The binder, a nanobody, covered a largely hydrophobic patch of strands and adjoining loops on a VOC family protein from Acidobacteriota, mainly through its CDR3 loop. All structures and effects on binding described here were computed, not measured.

Target sequence: MAKLPFVHLELTTPDLAAAKAFYGELCGWTYQDHQMPVGVYSIFQTDSGPGGGMFTMPGAPTQWTPYVGVENLKESTDKAVSLGAKLLHGDTVEGMGAFSILLDPTGAMFALWEPKTA

Starting binder sequence: EVQLVESGGGLVQAGDSLRLSCTASGRLSDNNFMAWFRQAPGKEREFVSVINMKRGETDYADSVRGRFSISADSAKNTVYLQMNSLKPEDTAVYYCAVYNGSEGVTYLYLLKNAHWGQGTQVTVSS

Backbone model:
Amino acid sequence: MAKLPFVHLELTTPDLAAAKAFYGELCGWTYQDHQMPVGVYSIFQTDSGPGGGMFTMPGAPTQWTPYVGVENLKESTDKAVSLGAKLLHGDTVEGMGAFSILLDPTGAMFALWEPKTA
Amino acid sequence: EVQLVESGGGLVQAGDSLRLSCTASGRLSDNNFMAWFRQAPGKEREFVSVINMKRGETDYADSVRGRFSISADSAKNTVYLQMNSLKPEDTAVYYCAVYNGSEGVTYLYLLKNAHWGQGTQVTVSS
Repeated sequence: MAKLPFVHLELTTPDLAAAKAFYGELCGWTYQDHQMPVGVYSIFQTDSGPGGGMFTMPGAPTQWTPYVGVENLKESTDKAVSLGAKLLHGDTVEGMGAFSILLDPTGAMFALWEPKTA
Repeated sequence: EVQLVESGGGLVQAGDSLRLSCTASGRLSDNNFMAWFRQAPGKEREFVSVINMKRGETDYADSVRGRFSISADSAKNTVYLQMNSLKPEDTAVYYCAVYNGSEGVTYLYLLKNAHWGQGTQVTVSS
């Protein structure tokens, strides 16, 4: 069984500017900001691991959400549910891939990501 | 299909007020967000304001904070934008958006689940 990688880390925060400043000082991250349909999405890279993004949505929980890369989203999602996860949502993003957003059996939110095969 | 209808745009003078409204219909989740965006000529569409329709929490772009106020009638899936002290730089097409949200609010989820209105023109003359 393959040891699956993290492929993206996403922060939902009530204060994007404060988060960018904090992680910029702590981790040396720099950001590319995009005006997107949900506001500003701040993308950062790391030297040898997955990058991530940060954004604000009022009333949403303040948290990091890890994305785990999988080869087959349906199989991995079905397995996660059989192991006690709760599926919150799943969909396909044309041209990019497919995702599932879940709670693990302990209540932690995470996502599964199947990239589009090139 | 989710549909959004904006109204209330028009031509006004600097210092005036306008009130925009937007009604969403179709399959909407219990926990959705409604937002206003605007696009000025030659510029990218930019965020103006958002409201969590279930919880009532709001946010605003810095350029409008203190001048604009977002509010909602959740029973009618209607959002309002009260725009006070209008400036010529507020001239834009204003778009309403709804995000069929849930507990799993992530960027890709919101991007995939955003629905847009046709926009309403606001023109502020000096």

Residues are numbered sequentially along each chain, not by an antibody scheme. All edits were made in the binder.

## Variant 1: CDR3 positions 102, 107, 108 and 114

With p.Ser102Asp, p.Tyr107Leu, p.Leu108Pro and p.Ala114Val, the modelled interface improved greatly. The pose shifted. Leu107 retained the backbone hydrogen bond to target Glu10 and the packing on Met36 and Tyr41, exchanging Val38 and Phe55 for Met96. Pro108 stayed on target Phe99 and traded Trp113 for Tyr67, perhaps also stiffening the loop. Asp102 and Val114 only grazed the target. No edit could be credited alone, and all four entered the running best.

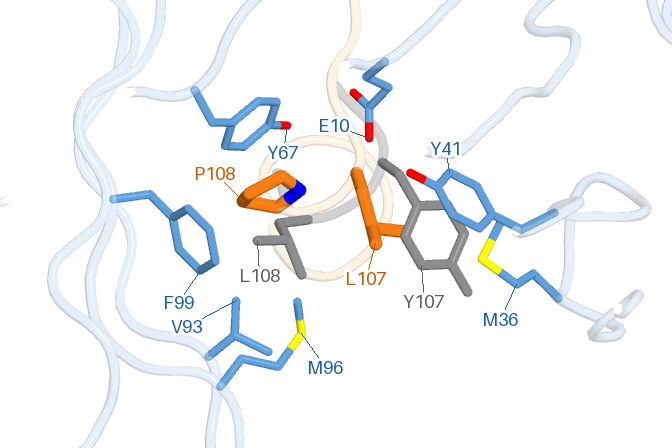
Edits p.Tyr107Leu and p.Leu108Pro near target Glu10, Met36, Tyr41, Tyr67 and Phe99, with old side chains gray, new ones orange and target residues blue. Here and below, any dashes link polar atoms that lie close in one sampled model; the description keeps to bonds found in a majority of the models.

## Variant 2: CDR1 position 32

The edit p.Asn32Asp was predicted to be neutral. Neither side chain made steady contact with the target, which probably explains why the added charge mattered little. Asn32 was retained.

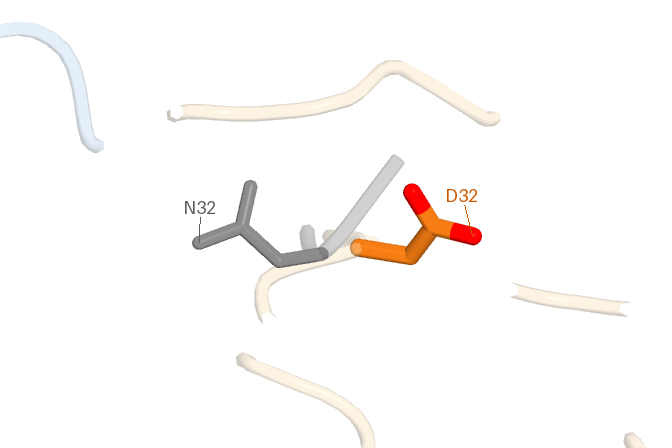
Edit p.Asn32Asp, with no target residue close enough to be drawn.

## Variant 3: CDR3 position 108

The reversion p.Pro108Leu was predicted to bind more weakly. Leucine kept target Tyr67 and Phe99 and added Met96, but binder Leu110 lost target Val38. Proline's restraint on the backbone may have been worth more than the extra hydrophobic reach, and Pro108 stayed.

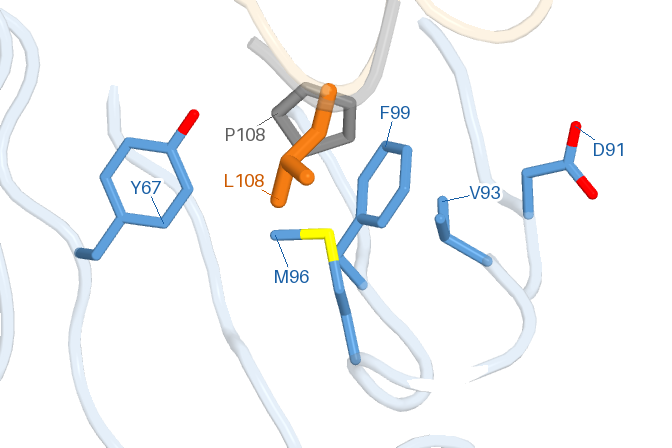
Edit p.Pro108Leu near target Tyr67, Met96 and Phe99.

## Variant 4: CDR3 positions 99, 105, 110 and 111

Together, p.Tyr99Arg, p.Val105Ile, p.Leu110Phe and p.Leu111Phe made binding far less likely, by the model. No reliable pose emerged. Tyr99, Val105 and Leu110 had all packed against target Met57, so added charge and bulk may have disrupted that hydrophobic cluster. The set was discarded.

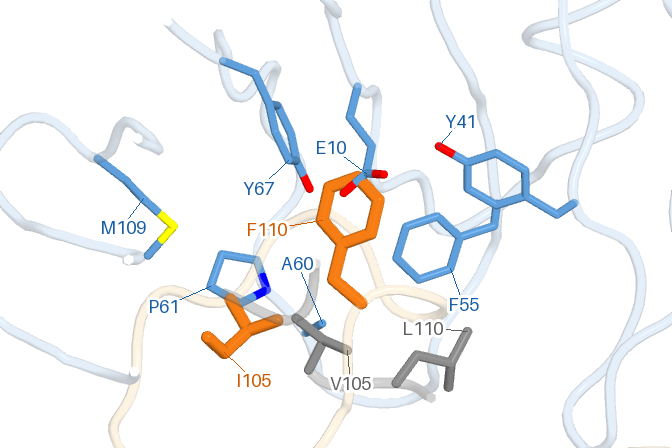
Edits p.Leu110Phe and p.Val105Ile laid onto the earlier pose, near target Phe55, Ala60 and Pro61.

## Variant 5: CDR3 position 109

The modelled interface deteriorated sharply with p.Tyr109Ala. Tyrosine had packed on target His89, whereas alanine merely brushed Phe99, and binder Asn113 lost its hydrogen bond to target Asp91. A methyl group apparently could not replace the broad ring against histidine, so Tyr109 was kept.

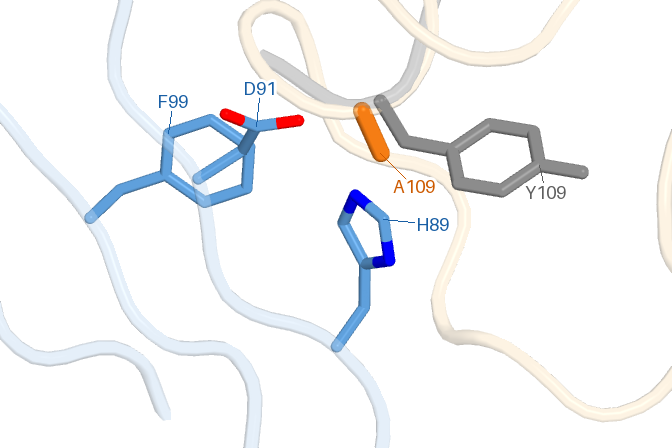
Edit p.Tyr109Ala near target His89, Asp91 and Phe99.

## Variant 6: CDR3 position 101

The edit p.Gly101Phe was predicted to be beneficial. Glycine had hardly reached the target loop, but phenylalanine packed on its Met57, Gly59, Ala60 and Pro61, while binder Val105 moved from target Met57 and Ala60 to Pro61 and Gln63. The ring probably covered an underused nonpolar surface. Phe101 joined the running best.

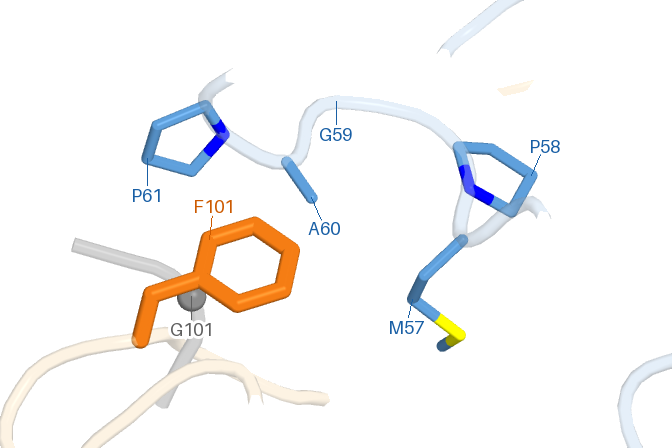
Edit p.Gly101Phe beside the target loop from Met57 to Pro61.

## Variant 7: CDR2 position 50 and CDR3 positions 103, 110 and 113

The combination of p.Val50His, p.Glu103Asp, p.Leu110Ile and p.Asn113Ser was predicted to be strongly deleterious. The binder could not be placed with confidence. Val50 had packed on target Pro58, and Leu110 on Phe55 and Met57; a polar ring or altered branching may have fitted these nonpolar sites poorly. The cause was not isolated, and no edit was kept.

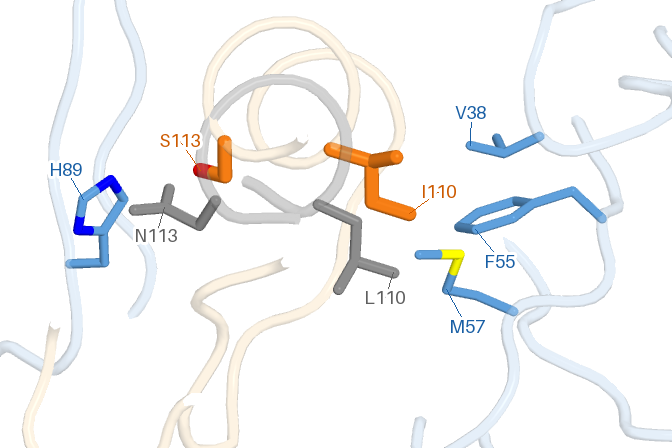
Edits p.Leu110Ile and p.Asn113Ser near target Val38, Phe55, Met57 and His89.

## Variant 8: CDR3 position 104

With p.Gly104Leu, the binder was predicted to bind much more weakly. Glycine had lain lightly against target Ile101 and Met109. Leucine packed on Ile101 and Leu88, but binder Glu103 lost target Leu88 and its hydrogen bond to His89. The loop seemingly needed glycine's small size or backbone freedom here, and Gly104 remained.

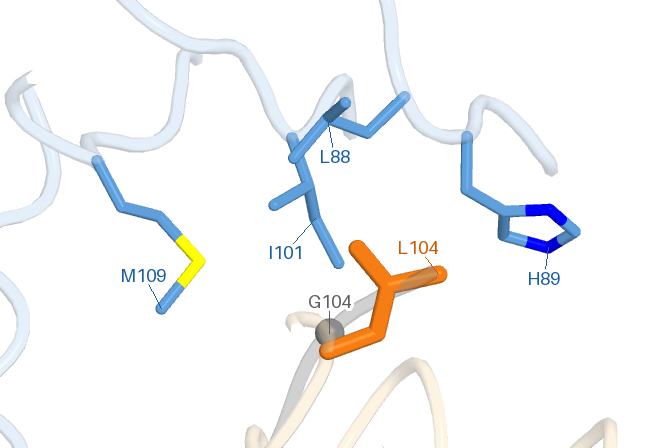
Edit p.Gly104Leu near target Leu88, His89, Ile101 and Met109.

## Variant 9: CDR1 position 33 and CDR3 positions 108, 111 and 113

Under p.Phe33Met, p.Pro108Val, p.Leu111Thr and p.Asn113Tyr, the modelled interface deteriorated greatly. Met33 and Val108 preserved their predecessors' contacts, Thr111 lost target Pro37, and Tyr113 gained packing and hydrogen bonds with target His89 and Asp91. These contacts did not explain so large a decline, although losing the proline may have contributed. The running best stood.

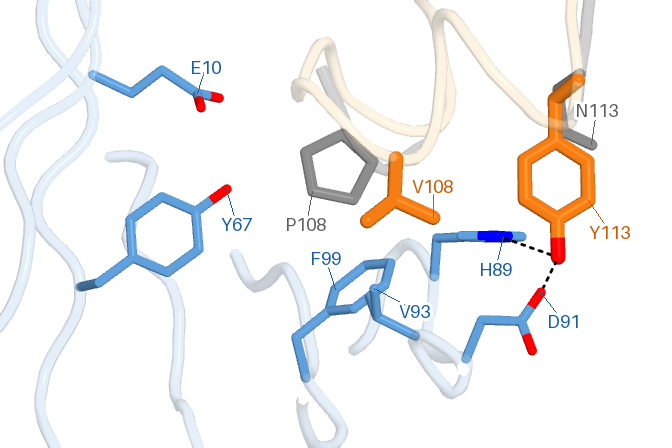
Edits p.Pro108Val and p.Asn113Tyr near target His89, Asp91, Val93 and Phe99.

## Variant 10: CDR3 positions 101, 102, 108 and 112

A variant carrying p.Phe101Tyr, p.Asp102Tyr, p.Pro108Ala and p.Lys112Phe was far less likely to bind, by the model. Its pose was uncertain. Lys112 had formed a salt bridge with target Asp91, which phenylalanine cannot do, and alanine lacks proline's rigidity. Any of the edits could have contributed, and all were dropped.

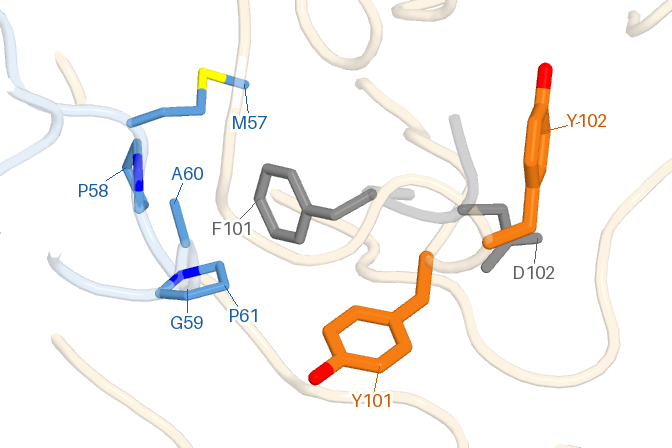
Edits p.Phe101Tyr and p.Asp102Tyr laid onto the earlier pose, beside target Met57 to Pro61.

## Variant 11: CDR3 positions 99, 105, 108 and 109

Combining p.Tyr99Phe, p.Val105Pro, p.Pro108Thr and p.Tyr109Ala weakened predicted binding. Phe99 in the binder lacked the hydroxyl and lost the hydrogen bond to the backbone of target Pro58. Thr108 lost target Val93, and Ala109 lost Ile101. Pro105 added packing on target Thr12 and Met109 and a backbone hydrogen bond to Thr12, apparently without offsetting the losses. The variant was set aside.

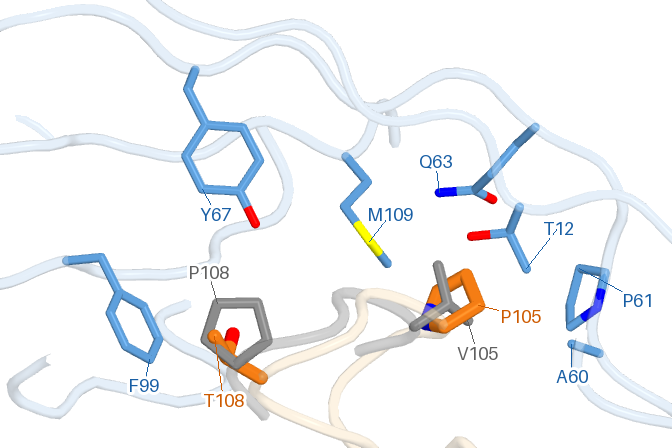
Edits p.Val105Pro and p.Pro108Thr near target Thr12, Pro61, Gln63, Phe99 and Met109.

## Variant 12: CDR3 positions 105, 107, 109 and 111

The edits p.Val105Asn, p.Leu107Pro, p.Tyr109Pro and p.Leu111Ala were jointly predicted to be highly deleterious, and none was kept. No dependable pose was found. Leu107 had hydrogen-bonded through its backbone to target Glu10, and proline, with no amide hydrogen, may have prevented this. The other edits removed packing partners of target Pro61, His89 and Met36.

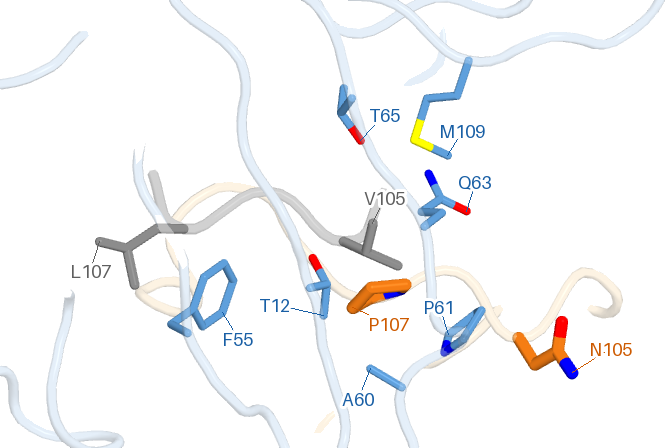
Edits p.Leu107Pro and p.Val105Asn laid onto the earlier pose, near target Thr12, Phe55, Pro61 and Gln63.

## Variant 13: CDR3 position 103

By the model, p.Glu103Pro made binding much less likely and left the pose unresolved. Glutamate had packed on target Leu88 and His89 and hydrogen-bonded to the latter. Proline may have forbidden a backbone shape that the loop needed, and it was not adopted.

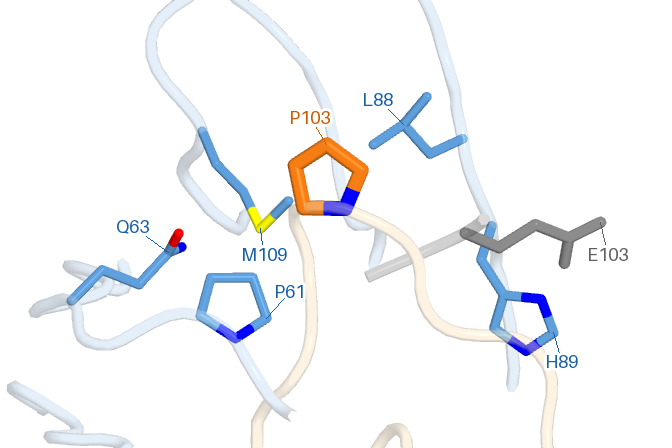
Edit p.Glu103Pro laid onto the earlier pose, near target Leu88 and His89.

## Variant 14: CDR3 positions 99, 102, 104 and 107

Predicted binding weakened greatly with p.Tyr99Val, p.Asp102Gly, p.Gly104Leu and p.Leu107Ile. No trustworthy pose was obtained. Valine could not offer Tyr99's hydrogen bond to target Pro58, and isoleucine altered the shape presented to target Met36, Tyr41 and Phe55. Leu104, already unfavorable alone, may have sufficed to cause the decline. The running best was unchanged.

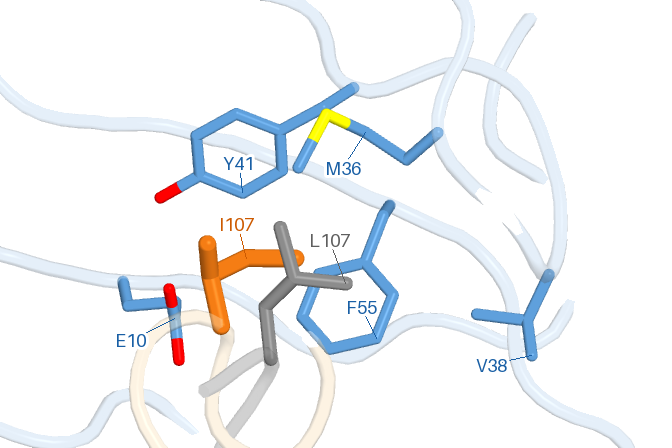
Edit p.Leu107Ile near target Glu10, Met36, Val38, Tyr41 and Phe55.

## Variant 15: CDR3 position 103

With p.Glu103Gly, the binder was predicted to bind more tightly. Glycine gave up the hydrogen bond to target His89 and only skimmed Leu88, His89 and Ile101. Binder Pro108 regained target Tyr67 and framework Trp116 gained Val38, although other packing was lost. The contacts alone did not explain the gain; a more flexible, less crowded turn may have seated better. Gly103 entered the running best.

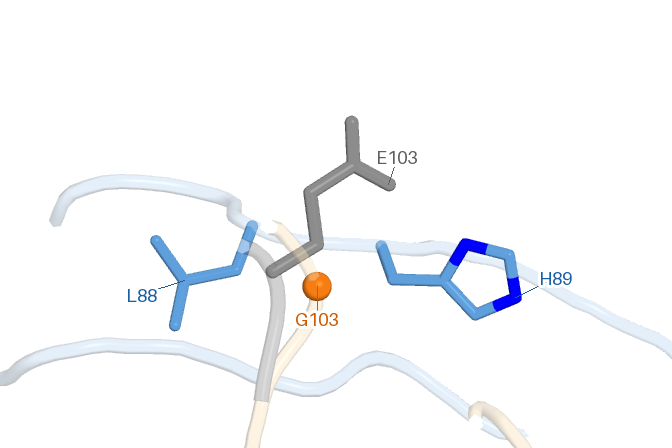
Edit p.Glu103Gly near target Leu88 and His89.

## Variant 16: CDR3 position 110

The edit p.Leu110Arg was predicted to be severely deleterious, and no credible pose remained. Leucine had packed on target Phe55 and Met57, where a long, charged side chain would probably be costly to bury. Leu110 was retained.

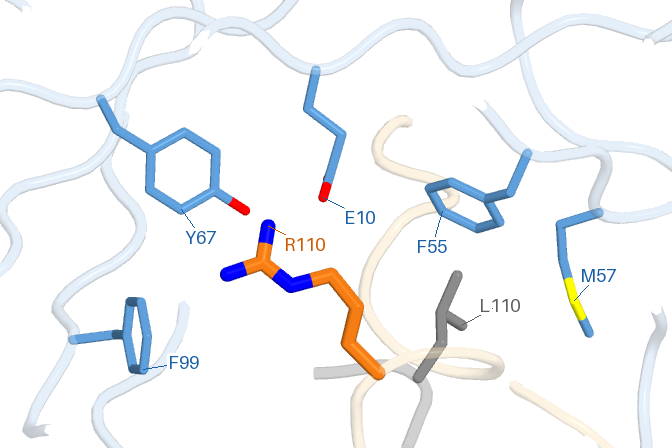
Edit p.Leu110Arg laid onto the earlier pose, near target Glu10, Phe55 and Met57.

## Variant 17: CDR3 position 103

After p.Gly103Met, the modelled interface deteriorated markedly. Methionine packed on target Leu88 and His89, which glycine had only skimmed, and binder Pro108 lost target Tyr67, much as with glutamate here. Backbone freedom seemed to matter more than side-chain packing, and Gly103 stayed.

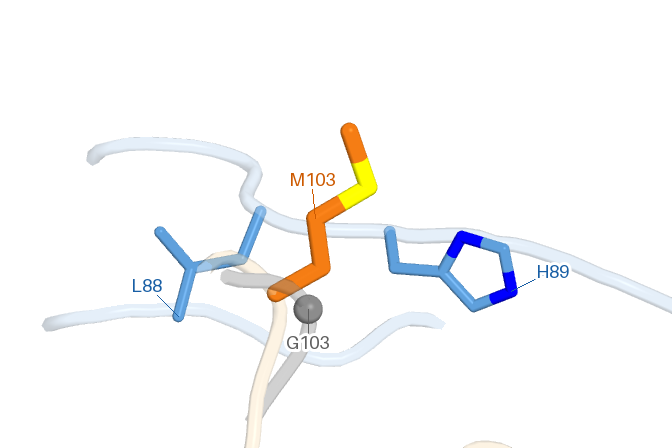
Edit p.Gly103Met near target Leu88 and His89.

## The final design

Variant 15 was the best overall, with a confidently modelled interface and much tighter predicted binding than the start. It carried p.Gly101Phe, p.Ser102Asp, p.Glu103Gly, p.Tyr107Leu, p.Leu108Pro and p.Ala114Val.

Final binder sequence: EVQLVESGGGLVQAGDSLRLSCTASGRLSDNNFMAWFRQAPGKEREFVSVINMKRGETDYADSVRGRFSISADSAKNTVYLQMNSLKPEDTAVYYCAVYNFDGGVTLPYLLKNVHWGQGTQVTVSS

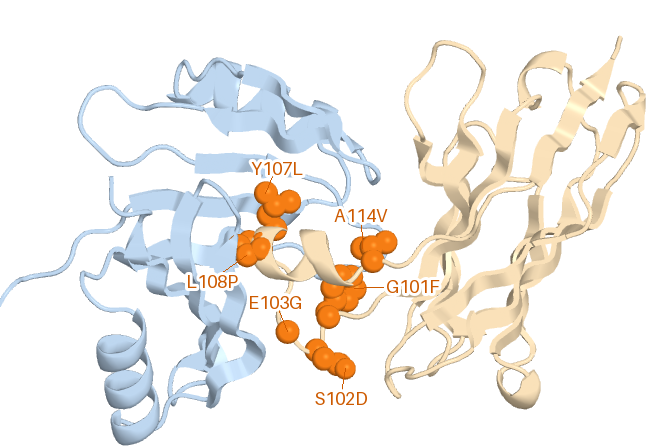
The final complex, with the target pale blue, the binder pale orange and side chains that differ from the start as orange spheres.

The predictions favored a CDR3 that laid nonpolar side chains across this surface. Single edits supported phenylalanine at binder position 101 on the target's Met57 loop, proline at 108 on target Tyr67 and Phe99, tyrosine at 109 against target His89, and leucine at 110 on target Phe55 and Met57. Glycine was preferred at binder positions 103 and 104.

Other contacts were present but not tested singly. Binder Val105 and Leu107 combined hydrophobic packing with backbone hydrogen bonds to target Thr12 and Glu10, respectively. Binder Tyr99 hydrogen-bonded to target Pro58, on which Phe37, Phe47 and Val50 of the binder packed, and binder Lys112 paired with target Asp91.

The predictions argued against bulk at binder positions 103 and 104, proline at 103, replacing Pro108, truncating Tyr109 and placing a charge at 110. Extra contacts were not enough where they appeared to compromise the shape of the loop.